Interviewer: The target is a cold shock domain-containing protein from Gammaproteobacteria.

Target sequence: MSKSPKGRSGQSPKRKPAAKPANRPAPVNSAKETGIVKWFNVKKGFGFITRDAGDDIFVHYRNIEGNGRRAIAEGDRVQFVVIDGDKGLQADEVETI

Starting nanobody: EVQLLESGGGLVQAGDSLRLSCAASGRTLYVIYMGWFRQAPGKEREFVAAIEPYLDSTYYADSVKGRFTISRDNAKNTVYLQMNSLKPEDTAIYYCAAKVESDDDTYDDASKYLYWGQGTQVTVSS

Here is the predicted structure of the unmutated complex.
Amino acid sequence: MSKSPKGRSGQSPKRKPAAKPANRPAPVNSAKETGIVKWFNVKKGFGFITRDAGDDIFVHYRNIEGNGRRAIAEGDRVQFVVIDGDKGLQADEVETI
Amino acid sequence: EVQLLESGGGLVQAGDSLRLSCAASGRTLYVIYMGWFRQAPGKEREFVAAIEPYLDSTYYADSVKGRFTISRDNAKNTVYLQMNSLKPEDTAIYYCAAKVESDDDTYDDASKYLYWGQGTQVTVSS
Repeated sequence: MSKSPKGRSGQSPKRKPAAKPANRPAPVNSAKETGIVKWFNVKKGFGFITRDAGDDIFVHYRNIEGNGRRAIAEGDRVQFVVIDGDKGLQADEVETI
Repeated sequence: EVQLLESGGGLVQAGDSLRLSCAASGRTLYVIYMGWFRQAPGKEREFVAAIEPYLDSTYYADSVKGRFTISRDNAKNTVYLQMNSLKPEDTAIYYCAAKVESDDDTYDDASKYLYWGQGTQVTVSS
């Protein structure tokens, strides 16, 4: 039995690179927040984090540090900044802690 | 649980346009596809169109491609089906459906959609 049901990728489907440098929105708040991954769908490459404040925030694999799709899984404790993206608030610079 | 409410059906002439709306409420954060399916009398329910709410990818049945457009209004949690160049063969009850997070990534299989609206009738006369 695997130690973790978390993260894996057997496929590299066609996907757009993350917009990192000049086009990345500035964080709404420069201080990092913490939260717990509510769910993350490795195949689709997105999920939600429950912020410590209680509301949920969207996360895309391109905004996760490290292994992208496989870097986080349901139940992981994470830190992140909040940005105001095209479709509303989302987490950026997401990493496990 | 997710509740879905369709509107916008009616009786139109061939060649007309019609826009269906589907308002979603409840635990919508877990919804990975919003879809439209239709069922004509005596036929099986068939896939029409689907959208991924967070990725904005869209999918269409071949029979409606180029005529129908699915779209989403994030602020109102509402999905639309714009139906142009309607034909008598588009006559059906149109159902809005929601597929929640799962290991299955199928968008066009009605049996994989957990939540359904009551349907709205679209009738296209010659």

Designer: Every structure and effect on binding here is a computational prediction, not a measurement.

Interviewer: Does the nanobody with Y30D+I32Q+L55Y+D56Y bind more tightly than the starting design?

Designer: No, it is predicted to bind less tightly. Neither can be placed reliably on the target, so contacts offer no explanation. The starting design remains the parent.

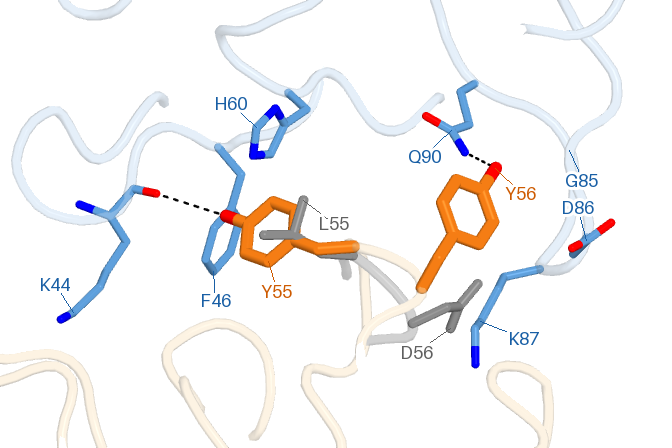
L55Y and D56Y near target Phe46, His60 and Lys87, with old side chains gray, new ones orange and target residues blue. Only one of the repeated predictions is pictured each time, with dashes for its possible hydrogen bonds; the description keeps to bonds found in a majority of the models.

Interviewer: What's the likely effect of Y54W, in CDR2?

Designer: Likely a gain in binding, making this candidate the parent. A defined pose appears, with Trp54 against target Phe46, Phe48 and Phe58. The larger ring probably covers these aromatic strand residues better.

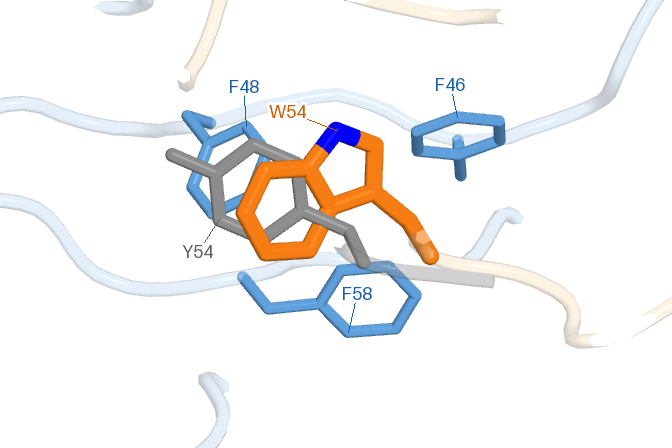
Y54W beside target Phe46, Phe48 and Phe58.

Interviewer: Binder Leu29 touches target Trp39, Phe48 and Asp56, Glu101 meets target Trp39 and Asn41, and Glu52 and Asp105 form salt bridges with target Lys44. Characterise L29E+E52W+E101L+D105N.

Designer: Strongly unfavourable: predicted binding suffers, and no clear pose remains. Removing both partners of that lysine may contribute, as may placing a carboxylate near target Asp56.

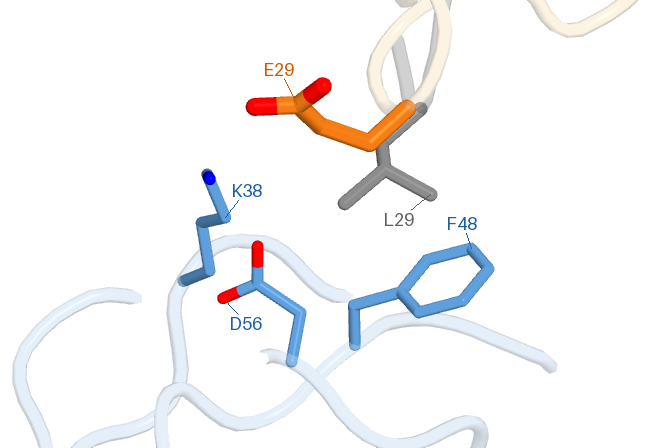
L29E overlaid near target Lys38, Phe48 and Asp56.

Interviewer: Explain what Y30R+W54Y+E101D+A110P does. Besides changing binder Trp54 and Glu101, it replaces Tyr30, which lies against target Lys38 and Trp39, and Ala110, which has no regular partner.

Designer: It severely impairs modelled binding and leaves the pose uncertain. Undoing the helpful tryptophan is a plausible cause, though the other mutations may contribute.

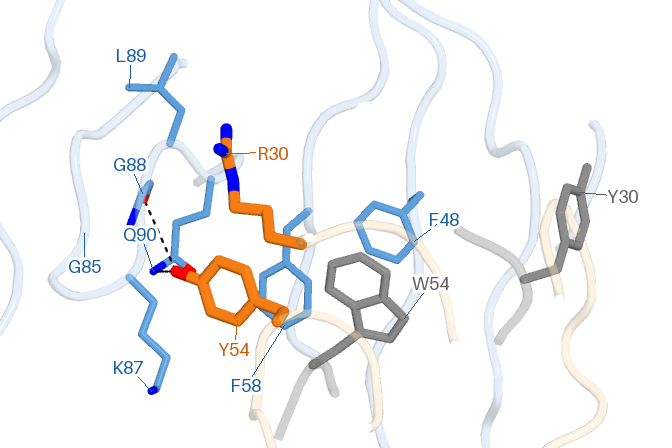
W54Y and Y30R, with target Phe48, Phe58 and Lys87.

Interviewer: L29E+Y33F+Y59W+D105N repeats two mutations. Of the others, binder Tyr33 hydrogen-bonds to target Lys44, while Tyr59 makes no lasting contact. Is binding tighter?

Designer: No, it is predicted to be far weaker, with no dependable pose. Phenylalanine lacks the hydroxyl and asparagine the charge, so the hold on target Lys44 may suffer.

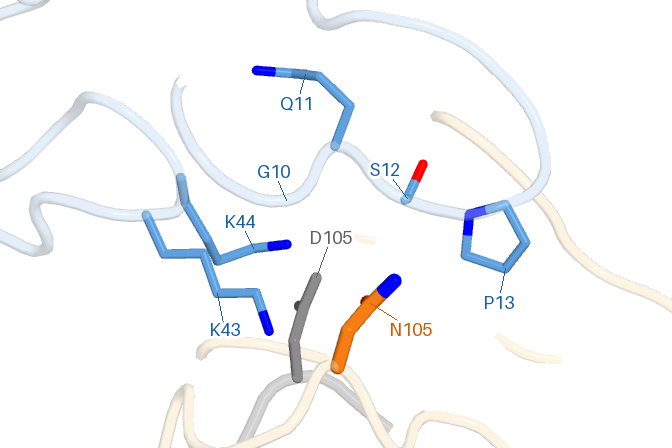
D105N overlaid near target Lys43 and Lys44.

Interviewer: What's the likely effect of L29I+Y33H+E52D, altering the same CDR1 leucine and two partners of target Lys44?

Designer: Likely a large loss, and the pose is unresolved. Histidine and aspartate may be too short to reach the lysine, but no mutation is isolated.

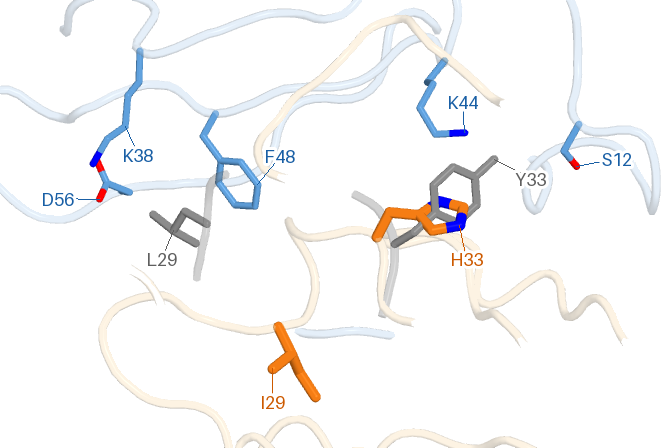
L29I and Y33H overlaid near target Lys44, Phe48 and Asp56.

Interviewer: Characterise L29V+P53T+E101Y. Binder Leu29's backbone hydrogen-bonds to target Trp39, Glu101 bonds to target Asn41, and Pro53 has no consistent contact.

Designer: Favourable: computed binding improves, and all three carry forward. In a shifted pose, Tyr101 in CDR3 rests on target Lys38, Trp39 and Phe48, Val29 meets target Phe48, and Thr53 grazes target Lys87. Binder Tyr30 trades target Trp39 for Phe48 and Asp56, while binder Ile32 and Tyr33 release target Lys44. Tyrosine plausibly suits this aromatic patch better than glutamate, though the gain belongs to the set.

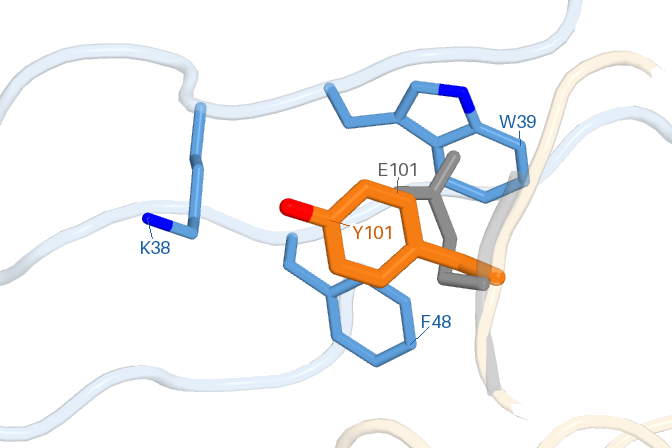
E101Y overlaid beside target Lys38, Trp39 and Phe48.

Interviewer: Binder Val29, Ile32 and Tyr101 now all touch target Phe48, Ile32 also reaches target Phe46, and Asp105 meets target Lys44. What does V29T+I32T+Y101H+D105N do?

Designer: It greatly impairs predicted binding. His101 adds hydrogen bonds to target Trp39 and Asp56, but Thr29 only brushes target Phe48, Thr32 loses target Phe46, and binder Tyr30 sheds contacts. The polar bonds apparently cannot replace hydrophobic packing.

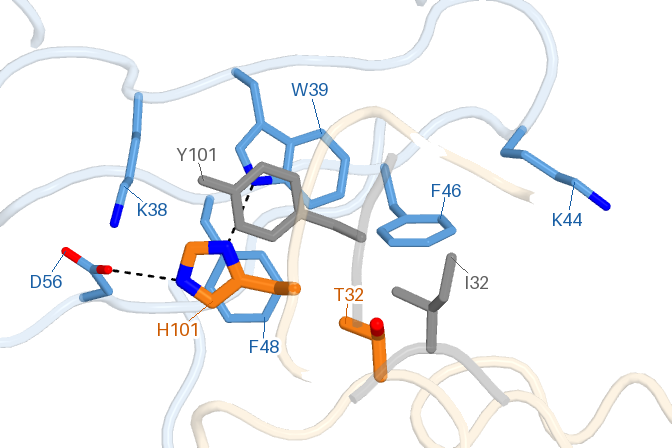
Y101H and I32T, with target Trp39, Phe46, Phe48 and Asp56.

Interviewer: Binder Tyr30 hydrogen-bonds to target Asp56 and Asp103 to target Trp39, while Arg27 has no stable partner. Does R27K+Y30N+Y101L+D103Y bind more tightly than the parent?

Designer: No, far less tightly by prediction, with no settled pose. Losing the binder's Tyr101 ring beside target Trp39 is one possible reason.

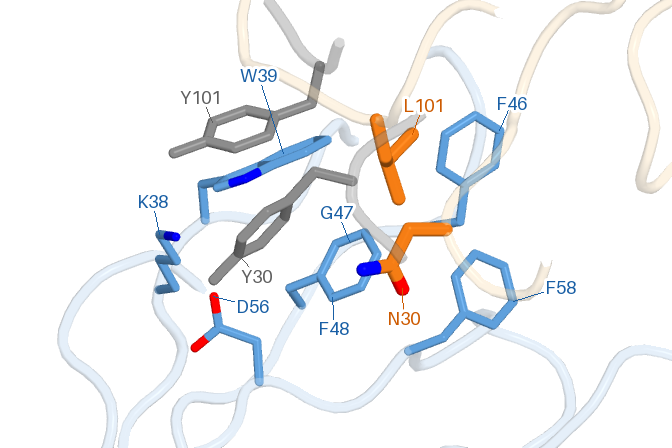
Y101L and Y30N, with target Trp39, Phe48 and Asp56.

Interviewer: What's the likely effect of L55Q alone? This CDR2 leucine sits against target Phe46.

Designer: Likely a large loss, and the pose becomes unreliable. A polar amide is probably a poor substitute for hydrocarbon against that ring.

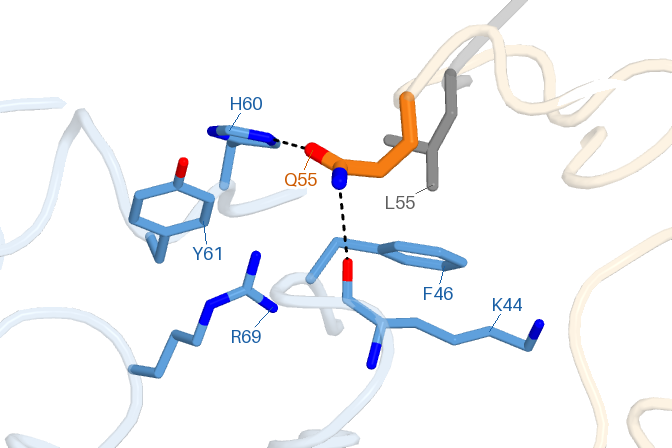
L55Q near target Lys44, Phe46 and His60.

Interviewer: Characterise E52V, also in CDR2, where the glutamate now only skims target Lys44.

Designer: Very unfavourable: modelled binding suffers and the pose is undefined. So faint a contact doesn't explain it. The acid might complement nearby positive charge or support the loop's shape.

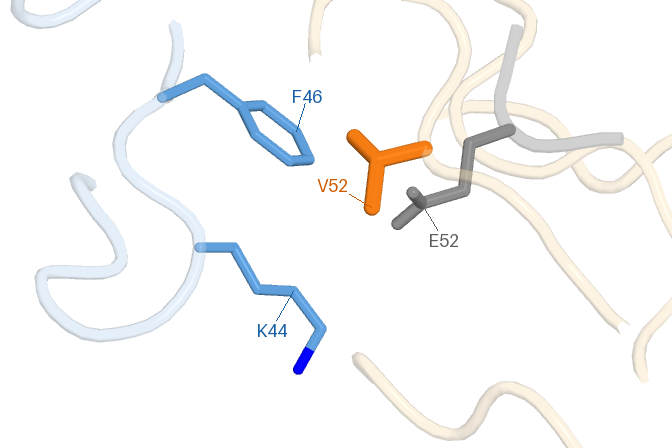
E52V near target Lys44 and Phe46.

Interviewer: Explain what Y30G does. This CDR1 tyrosine contacts target Lys38, Phe48 and Asp56.

Designer: It enhances predicted binding and joins the parent. Gly30 scarcely reaches target Phe48, and binder Asn74 and Asp105 lose their packing against target Asp86 and Lys44, respectively. The contacts don't account for the gain; perhaps glycine relieves crowding or backbone strain.

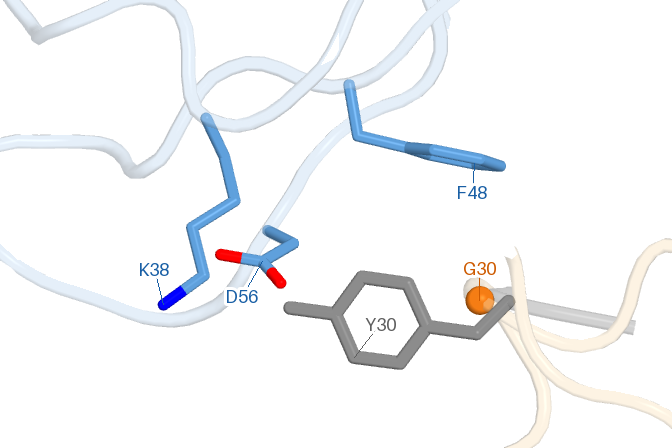
Y30G near target Lys38, Phe48 and Asp56.

Interviewer: Does L55M+S57G+V100K+L114I tighten binding? Of these binder residues, only Leu55 consistently touches the target, at Lys44 and Phe46.

Designer: Yes, tighter binding is expected, and this becomes the parent. Met55 lies against target Phe46 and His60, with a backbone hydrogen bond to target Lys87. Binder Trp54 adds target Gly88, and framework Asn74 bonds to target Asp86's backbone. Flexible, nonpolar methionine may fit better, though the other mutations, still without regular contacts, could act indirectly.

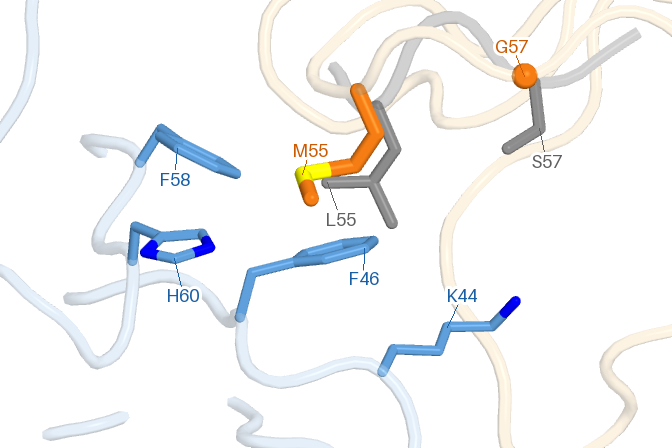
L55M and S57G, with target Phe46, Phe58 and His60.

Interviewer: Binder Tyr33 again hydrogen-bonds to target Lys44, while Trp54 and Tyr101 cover the target's aromatic face. What's the likely effect of Y33K+W54V+Y101F?

Designer: Likely a steep loss, without a trustworthy pose. Valine probably covers too little of that face, and Lys33 may repel target Lys44.

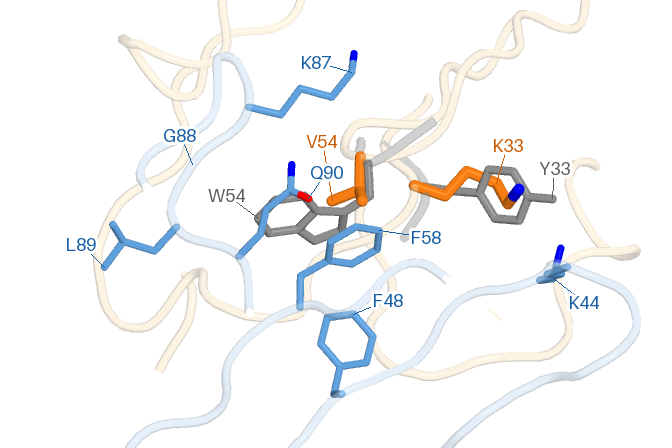
W54V and Y33K overlaid near target Lys44, Phe48 and Phe58.

Interviewer: Characterise G30Y+Y33V+D103V. It replaces binder Tyr33 too, plus Gly30 and Asp103, which lightly touch target Phe48 and Trp39, respectively.

Designer: Strongly unfavourable for computed binding. The pose shifts, and Tyr30 regains its bond to target Asp56. However, Val33 has no steady partner, Val103 merely grazes target Trp39 and Asn41, and binder Trp54 leaves target Phe48. Those losses may outweigh the restored bond.

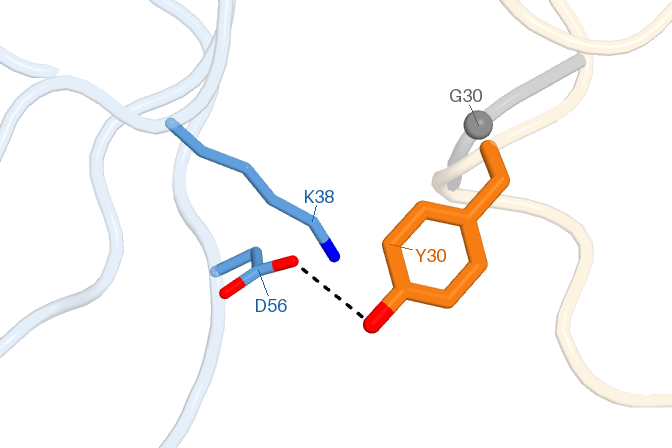
G30Y overlaid near target Lys38 and Asp56.

Interviewer: What does Y33D+T53S+D103Y do? Binder Tyr33 holds target Lys44, while Thr53 and Asp103 just brush target Lys87 and Trp39.

Designer: It sharply impairs predicted binding, leaving no convincing pose. Despite its complementary charge, aspartate may lack tyrosine's reach, although the other mutations could matter too.

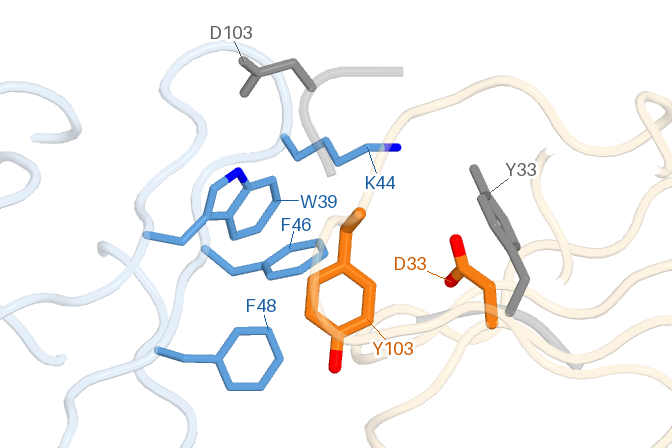
D103Y and Y33D overlaid near target Trp39 and Lys44.

Interviewer: Which candidate is best overall?

Designer: The one carrying L29V+Y30G+P53T+Y54W+L55M+S57G+V100K+E101Y+L114I. It has a confidently modelled interface and is predicted to bind far better than the start.

Final sequence: EVQLLESGGGLVQAGDSLRLSCAASGRTVGVIYMGWFRQAPGKEREFVAAIETWMDGTYYADSVKGRFTISRDNAKNTVYLQMNSLKPEDTAIYYCAAKKYSDDDTYDDASKYIYWGQGTQVTVSS

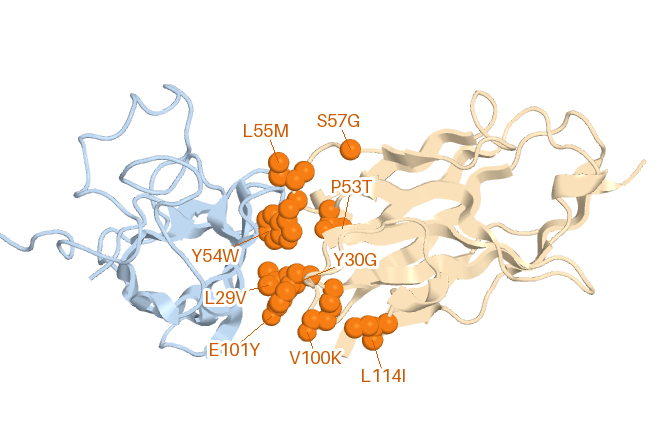
The final complex, with the target pale blue, the binder pale orange and mutated side chains as orange spheres.

Interviewer: What does this target want from a binder?

Designer: The predictions favour aromatic and nonpolar cover for its Trp39, Phe46, Phe48 and Phe58. The binder supplies large rings at Trp54 and Tyr101, supported by hydrophobic Val29, Ile32 and Met55. Around them, polar groups meet the target's loop lysines: binder Tyr33 hydrogen-bonds to target Lys44, and binder Asp56 and Asp105 form salt bridges with target Lys87 and Lys43.

Single mutations give the clearest evidence, favouring binder Trp54, Gly30, Glu52 and a nonpolar residue at 55. Combined mutations suggest, less certainly, avoiding polar replacements at binder positions 29 and 32, or giving up Tyr33, Tyr101 or the charge on Asp105.